Fitting an antibody Fv to a polymerase nucleotidyl transferase domain

The starting design was an antibody Fv set against a polymerase nucleotidyl transferase domain-containing protein from Thermodesulfobacteriota. Every structure and binding outcome here was computed, and none was measured.

Target: MLKRYITELKDILIKLNPYKAILFGSSVSGDFTDESDLDLIVILEKNDMPRNFDERTHNYSWVKEFLKPLNNKVPMDIIVYTKPEWSNFMKADNSFTREVLEKGVVLI

Starting design: VH: QVQLEQSGAEVKKPGSSVKVSCKASGPGFELYVISWVRQAPGQGLEWMGRIFLLLDEINYAQKFQGRVTFTADKSTATSYMELRSLKSEDTAVYYCARIQNNGIIKSIDVWGLGTTVTVSS VL: DIVMTQSPLSLPVIPGEPASISCRSSQSLLDDVGFNYLDWYLQKPGQSPQLLIYLASRRYSGVPDRFSGSGSGTDFTLTISRVEAEDVGVYYCLQPTPGYPWTFGGGTKLEIK

Backbone model:
């Protein structure tokens, strides 16, 4: 059933038209099961750092509205970045960053 | 470690077809992006195309468009490349390879050993 | 299609000395986030190719640190700080940009003098 959710996710992402979207976590770590959460990073086509919490929350809420029909069917963990935030994430040297860059699956 | 095991050498006549298999060992085959690359004798590497198994997305290099078909059987963890209307110029080693499709990396990280296809009359 | 041009075609070297291989692309490989989509591969005699460097400058897992990559945009260089006998073979650059097709350079054969 996770493959059906992936197809629906791709259709939503085409409408959202992000710079990039990456599936990560247990759904892509080698055990692809129907019990897995959909863990997703969405990088927006935005060239600015959010200046405050309200801007960051707005970016997240905007993406979450697109994903709401799917998130009503399957648990999702959604991380939203602008391009500069994504660039900073890629420069960090921690275990989560390495997991995403080494094992994540790019959908767009 | 992921390994890609390819089918054995083939000798073919012009105008025929060849189908090369590529069996993956290891988990996660349904998430793979498989590329096919060929190398004529004494020549460089030539990209033929790729298939993203999760979404059934396929791109062929224009040179092969209409002559090549990529397929996969997820139950046996095997991908296939079929090249039709063979010519002597198609004599080459055919590699299957996995494209690492993660965060920022789109690189060919695992290569099969290659399948020699010889096209002669 | 993005044309990849390598030089030299053949590179005889003395063990222990440095070597450099050039790769030029017909279009910039630099993306909007600041990454250069350029890979380096080595094909040793009788073997399949193997990944050495990705994103122009990052060493793939298990690759010795004598290999380094540099460059940006359209001009890229692979450097081997001290060539060893096991480094012989043909080196290929590849542009794995988001567009298709992907294209390889013509190759550079590294040989021991």
């Amino acid at each position: 059933m996770l493959k059906r959710y992936i197809t629906e996710l791709k259709d939503i992402l085409i409408k959202l038209n992000p710079y990039k979207a990456i599936l990560f976590g247990s759904s892509v770590s080698g055990d692809f099961t129907d019990e897995s959460d959909l863990d997703l990073i969405v990088i927006l086509e935005k060239n600015d750092m959010p200046r405050n919490f309200d801007e960051r929350t707005h970016n997240y809420s905007w993406v979450k509205e697109f994903l709401k029909p799917l998130n009503n069917k399957v648990p999702m963990d959604i991380i939203v970045y602008t391009k500069p935030e994504w660039s900073n994430f890629m420069k960090a040297d921690n275990s989560f960053t390495r997991e995403v860059l080494e094992k994540g699956v790019v959908l767009i | 470690q992921v390994q890609l095991e390819q089918s054995g050498a083939e000798v073919k006549k012009p105008g025929s077809s060849v189908k090369v298999s590529c069996k993956a060992s290891g988990p996660g085959f349904e998430l793979y992006v498989i590329s096919w690359v060929r190398q004529a004798p004494g020549q460089g590497l030539e990209w033929m195309g790729r298939i993203f198994l999760l979404l059934d997305e396929i791109n062929y290099a224009q040179k092969f468009q209409g002559r090549v078909t990529f397929t996969a059987d997820k139950s046996t963890a095997t991908s296939y490349m079929e090249l039709r209307s063979l010519k002597s110029e198609d004599t080459a080693v055919y590699y299957c390879a996995r494209i690492q499709n993660n965060g920022i990396i789109k690189s060919i990280d695992v290569w099969g050993l290659g399948t020699t296809v010889t096209v002669s009359s | 299609d993005i044309v990849m041009t390598q030089s030299p075609l053949s590179l005889p070297v003395i063990p222990g000395e440095p070597a450099s291989i050039s790769c030029r692309s017909s279009q910039s490989l630099l993306d909007d986030v600041g990454f250069n989509y350029l890979d380096w591969y080595l094909q040793k005699p009788g073997q399949s190719p193997q990944l050495l460097i990705y994103l122009a400058s990052r060493r793939y897992s298990g690759v010795p640190d004598r290999f380094s990559g540099s460059g940006s945009g359209t001009d890229f260089t692979l450097t081997i700080s001290r060539v060893e006998a096991e480094d012989v073979g043909v080196y290929y650059c590849l542009q794995p940009t988001p567009g298709y097709p992907w294209t390889f350079g013509g190759g550079t054969k590294l040989e021991i003098k």

Residues are numbered sequentially along each chain, not by an antibody scheme. Heavy CDR-H1 touched target Lys3 and Val28, while CDR-H2 met target Ile6 and Val105 and formed a salt bridge from heavy Glu57 to target Lys10. CDR-H3 hydrogen-bonded to the target backbone at Leu101, Glu102 and Val106. Light CDR-L1 covered target Tyr19, Lys83 and Met90.

1. The first trial changed heavy leucine 55 to phenylalanine, and the design was predicted to bind better. Leucine had rested against target Ile6 and Lys10. The ring kept both and also reached target Leu107, plausibly covering more nonpolar surface. The pose shifted too, rearranging CDR-H3's hydrogen bonds, so the gain may not have been purely local. This became the current lead.

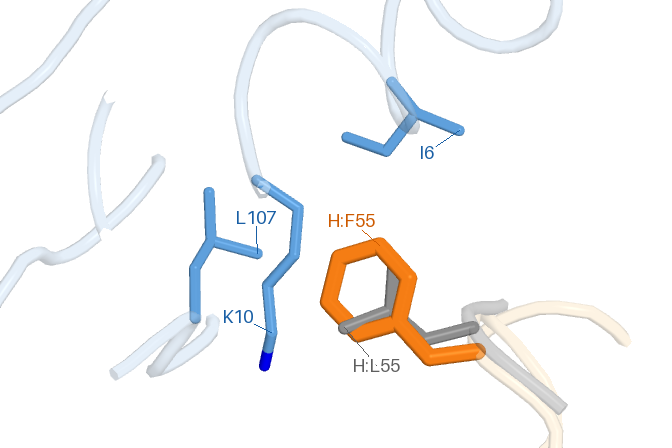
Heavy leucine 55 to phenylalanine beside target Ile6, Lys10 and Leu107, with the old side chain gray, the new one orange and target residues blue. The close-ups each come from a single predicted structure, whose polar contacts are dashed; the text counts only contacts that most of the models share.

2. Three heavy replacements came together: leucine 31 to phenylalanine, glutamine 100 to arginine and glycine 103 to proline. Predicted affinity was higher. In CDR-H1, Phe31 kept leucine's contacts with target Val28, Phe32 and Val105 and added Leu23 and Ser27. In CDR-H3, glycine had only grazed the target, whereas proline nestled among target Ile22, Trp86, Val100, Leu101, Gly104 and Val106. Heavy Arg100 merely brushed target Glu102. Better hydrophobic burial is a likely explanation, but the pose moved again and no single replacement can take the credit. All three were carried forward.

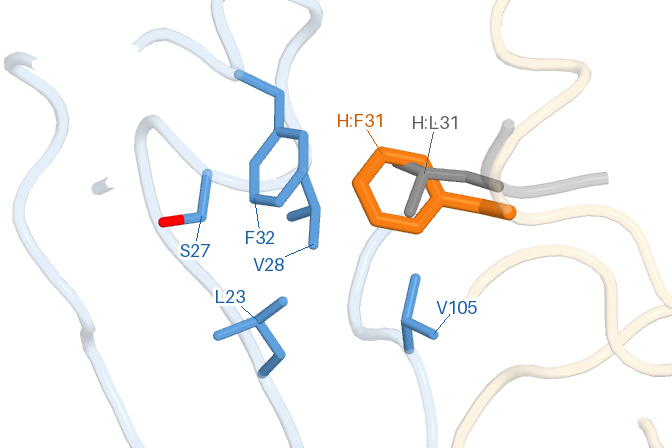
Heavy leucine 31 to phenylalanine, with target Leu23, Ser27, Val28, Phe32 and Val105.

3. With heavy asparagine 102 changed to threonine, the design was predicted to bind better. Both CDR-H3 residues hydrogen-bonded to the backbone of target Leu101, so the contacts did not explain the gain. Threonine's branched side chain may have steadied the loop. It joined the current lead.

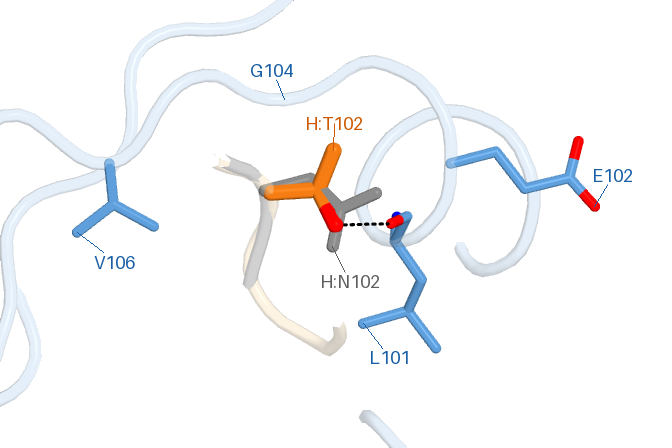
Heavy asparagine 102 to threonine, with target Leu101, Glu102, Gly104 and Val106.

4. Changing light proline 98 to glutamine left predicted affinity about the same. This CDR-L3 position had made no lasting contact, and glutamine only skimmed target Lys20 and Ile108. Elsewhere, heavy Asn101 gained a backbone hydrogen bond to target Val106 and heavy Glu57 lost its salt bridge, changes that may have offset each other. The current lead stood.

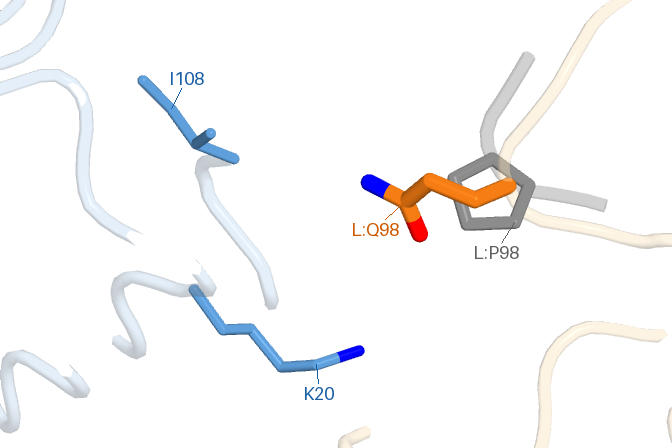
Light proline 98 to glutamine, with target Lys20 and Ile108.

5. This trial combined heavy proline 103 to tryptophan, light aspartate 32 to glutamine and light phenylalanine 35 to leucine. Predicted affinity was far lower. Tryptophan reached target Lys20 and Met90 but gave up Val100, Gly104 and Val106, suggesting that it was too bulky to sit where proline had. Neutral light Gln32 lost the salt bridge to target Lys83, and light Leu35 no longer reached target Met90. The damage could not be divided among the three, and none was kept.

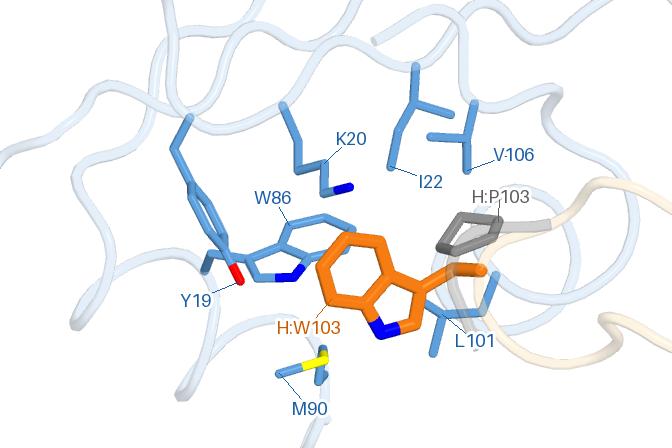
Heavy proline 103 to tryptophan, with target residues including Lys20, Ile22, Trp86, Met90 and Leu101.

6. After heavy isoleucine 105 to tyrosine, the design was predicted to bind worse. Neither residue held a contact with the target. Nearby, however, heavy Thr102 lost its hydrogen bond and heavy Pro103 slipped away from target Val100 and Val106. The larger side chain probably disturbed CDR-H3, a reminder that a residue can matter without touching the target. Isoleucine stayed.

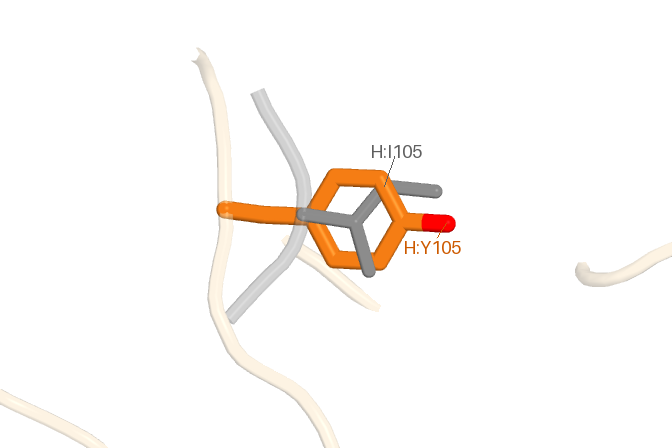
Heavy isoleucine 105 to tyrosine, with no target residue close enough to draw.

7. Heavy proline 103 to alanine, heavy isoleucine 104 to valine and light valine 33 to threonine together gave a design predicted to bind far worse. Of proline's partners, alanine retained only target Trp86 and Leu101. Heavy Val104 still met target Leu101, while the more polar light Thr33 kept target Tyr19 but lost Lys83. Reduced nonpolar contact in both chains may account for the drop. The set was discarded.

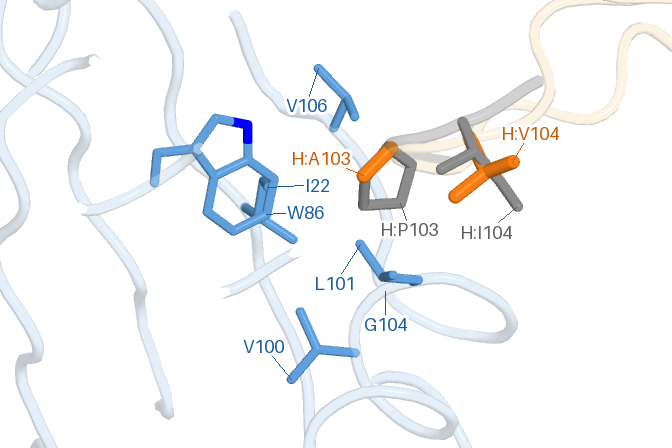
Heavy proline 103 to alanine and isoleucine 104 to valine, with target Ile22, Trp86, Val100, Leu101, Gly104 and Val106.

8. Light asparagine 36 to threonine made no appreciable difference to predicted affinity. This CDR-L1 position engaged the target neither before nor after, and apparently tolerated either small polar side chain. The current lead was unchanged.

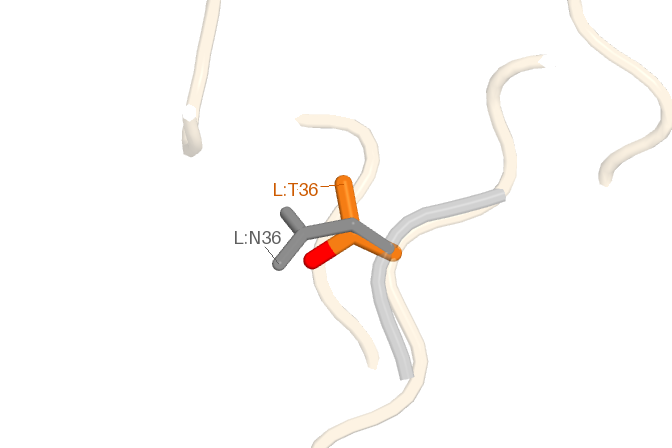
Light asparagine 36 to threonine, with no target residue near enough to show.

9. Replacing heavy phenylalanine 52 with tyrosine lowered predicted affinity. In CDR-H2, phenylalanine had lain against target Val105 and Leu107. Tyrosine traded those contacts for a hydrogen bond to the backbone of target Val106, and heavy Phe31 lost touch with target Leu23. A hydroxyl must shed water to enter an interface, and its new bond seemingly did not repay that cost and the lost packing. Phenylalanine was retained.

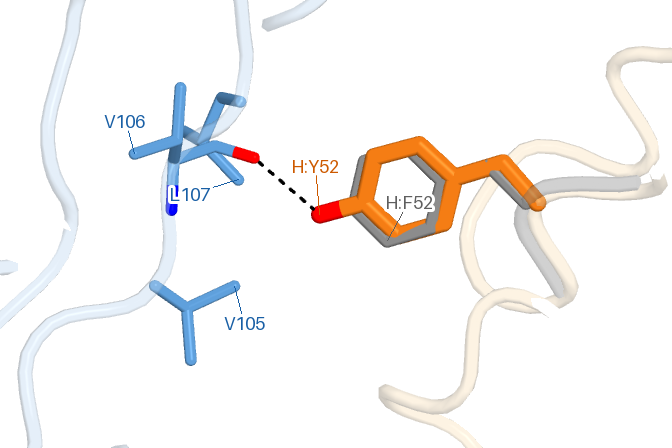
Heavy phenylalanine 52 to tyrosine, with target Val105, Val106 and Leu107.

10. The heavy chain received glutamate 57 to aspartate, proline 103 to alanine and isoleucine 104 to leucine, and was predicted to bind worse. Aspartate kept the charge but lost the salt bridge to target Lys10, presumably for lack of reach. Alanine again touched only target Trp86 and Leu101. Heavy Leu104 stayed against target Leu101 and added a backbone hydrogen bond to it. This and other new backbone bonds apparently did not make up for the losses, and none of the three was adopted.

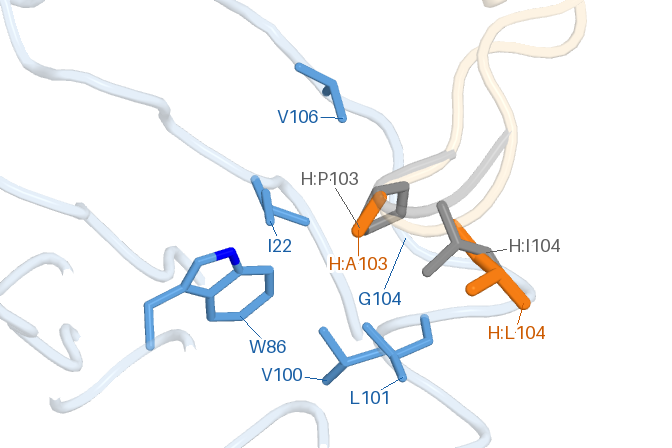
Heavy proline 103 to alanine and isoleucine 104 to leucine, with target Ile22, Trp86, Val100, Leu101, Gly104 and Val106.

11. Three heavy positions returned to their starting residues: phenylalanine 31 to leucine, phenylalanine 55 to leucine and threonine 102 to asparagine. Predicted affinity fell. Heavy Leu31 held only target Phe32, and heavy Leu55 lost target Leu107. Heavy Asn102 bonded to the backbone of both target Leu101 and Glu102, but extra hydrogen bonding did not rescue the combination. The result agreed with trials 1 to 3, and the current lead remained.

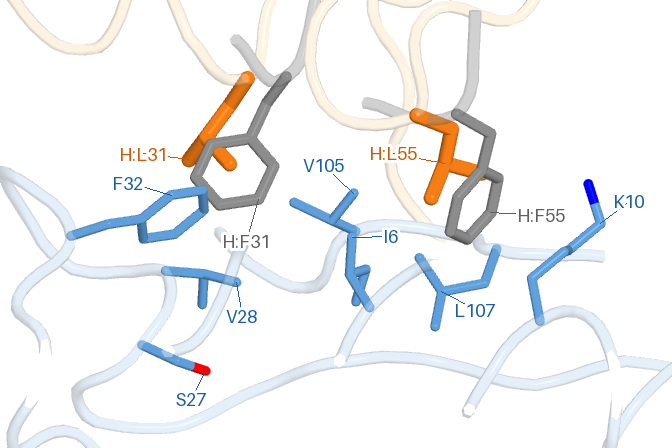
Heavy phenylalanines 31 and 55 to leucine, with target residues including Ile6, Lys10, Val28, Phe32, Val105 and Leu107.

12. Heavy proline 103 to isoleucine, made alone, was predicted to bind worse. Isoleucine kept much of the hydrophobic contact, adding target Lys20 and a backbone bond to Leu101, but lost Val100 and Gly104. Farther away, the heavy Glu57 salt bridge broke and light Val33 left target Tyr19. Greasiness alone therefore seemed insufficient, and proline's compact, rigid ring may have set how the whole Fv sat. Proline stayed.

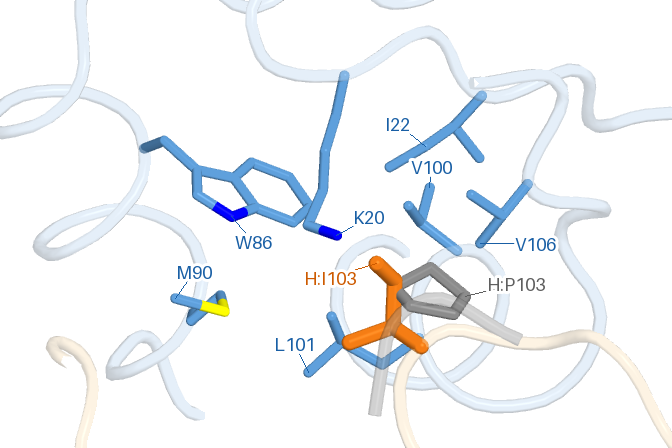
Heavy proline 103 to isoleucine, with target residues including Lys20, Ile22, Trp86, Val100, Leu101 and Val106.

13. For light phenylalanine 35 to methionine, predicted affinity was essentially unchanged. The ring had leaned on target Met90, whereas methionine found no stable partner. That contact therefore appeared to contribute little, making its loss a less likely cause of the drop in trial 5. The replacement was not kept.

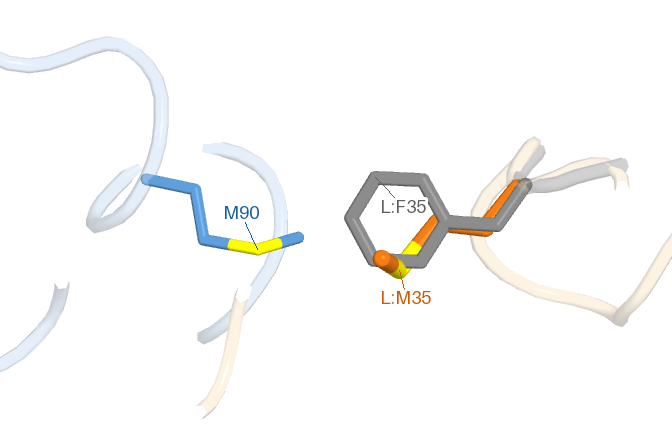
Light phenylalanine 35 to methionine, with target Met90.

14. Heavy phenylalanine 31 to isoleucine, phenylalanine 55 to leucine and threonine 102 to serine gave a lower predicted affinity. Heavy Ile31 reached only target Phe32, heavy Leu55 again missed target Leu107, and heavy Ser102 lost the hydrogen bond to target Leu101. As in trial 11, aliphatic side chains covered less than the rings had, though their effect was not separated from that of position 102. All three were dropped.

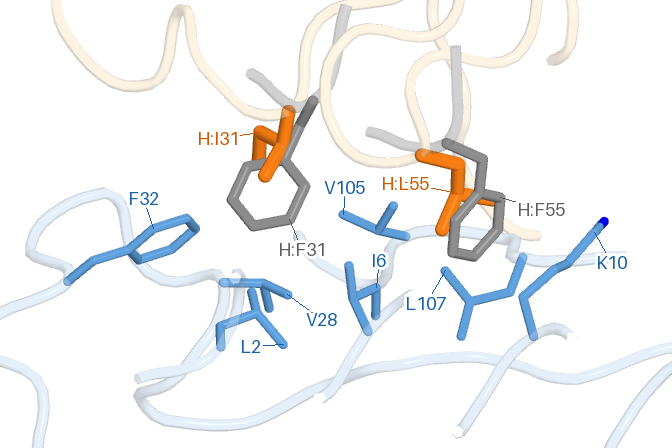
Heavy phenylalanine 31 to isoleucine and phenylalanine 55 to leucine, with target residues including Ile6, Lys10, Val28, Phe32, Val105 and Leu107.

The best design overall came from trial 3 and carried heavy Phe31, Phe55, Arg100, Thr102 and Pro103, with the light chain unaltered. It was predicted to bind far better than the start, with a confidently modelled interface.

Final design: VH: QVQLEQSGAEVKKPGSSVKVSCKASGPGFEFYVISWVRQAPGQGLEWMGRIFLLFDEINYAQKFQGRVTFTADKSTATSYMELRSLKSEDTAVYYCARIRNTPIIKSIDVWGLGTTVTVSS VL: DIVMTQSPLSLPVIPGEPASISCRSSQSLLDDVGFNYLDWYLQKPGQSPQLLIYLASRRYSGVPDRFSGSGSGTDFTLTISRVEAEDVGVYYCLQPTPGYPWTFGGGTKLEIK

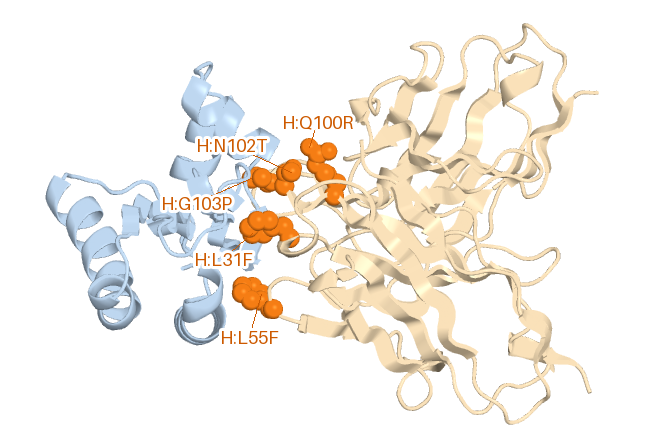
The whole final complex, with the target pale blue, the binder pale orange and side chains that differ from the start as orange spheres.

For this target, the predictions favored phenylalanines at heavy 31, 52 and 55, covering the nonpolar surface from target Val28 and Phe32 across Val105 and Leu107 to Ile6. They favored compact proline at heavy 103, among target Ile22, Trp86 and Leu101, beside a threonine at heavy 102 bonded to the target backbone. The best design also paired heavy Glu57 with target Lys10 and light Asp32 with target Lys83, and set light Val33 against target Tyr19, although these positions were never tested alone. Light 35, 36 and 98 tolerated the single replacements tried. The predictions argued against tyrosine at heavy 52 or 105, against the smaller and larger substitutes tried for heavy Pro103, and against giving up close nonpolar packing for extra hydrogen bonds.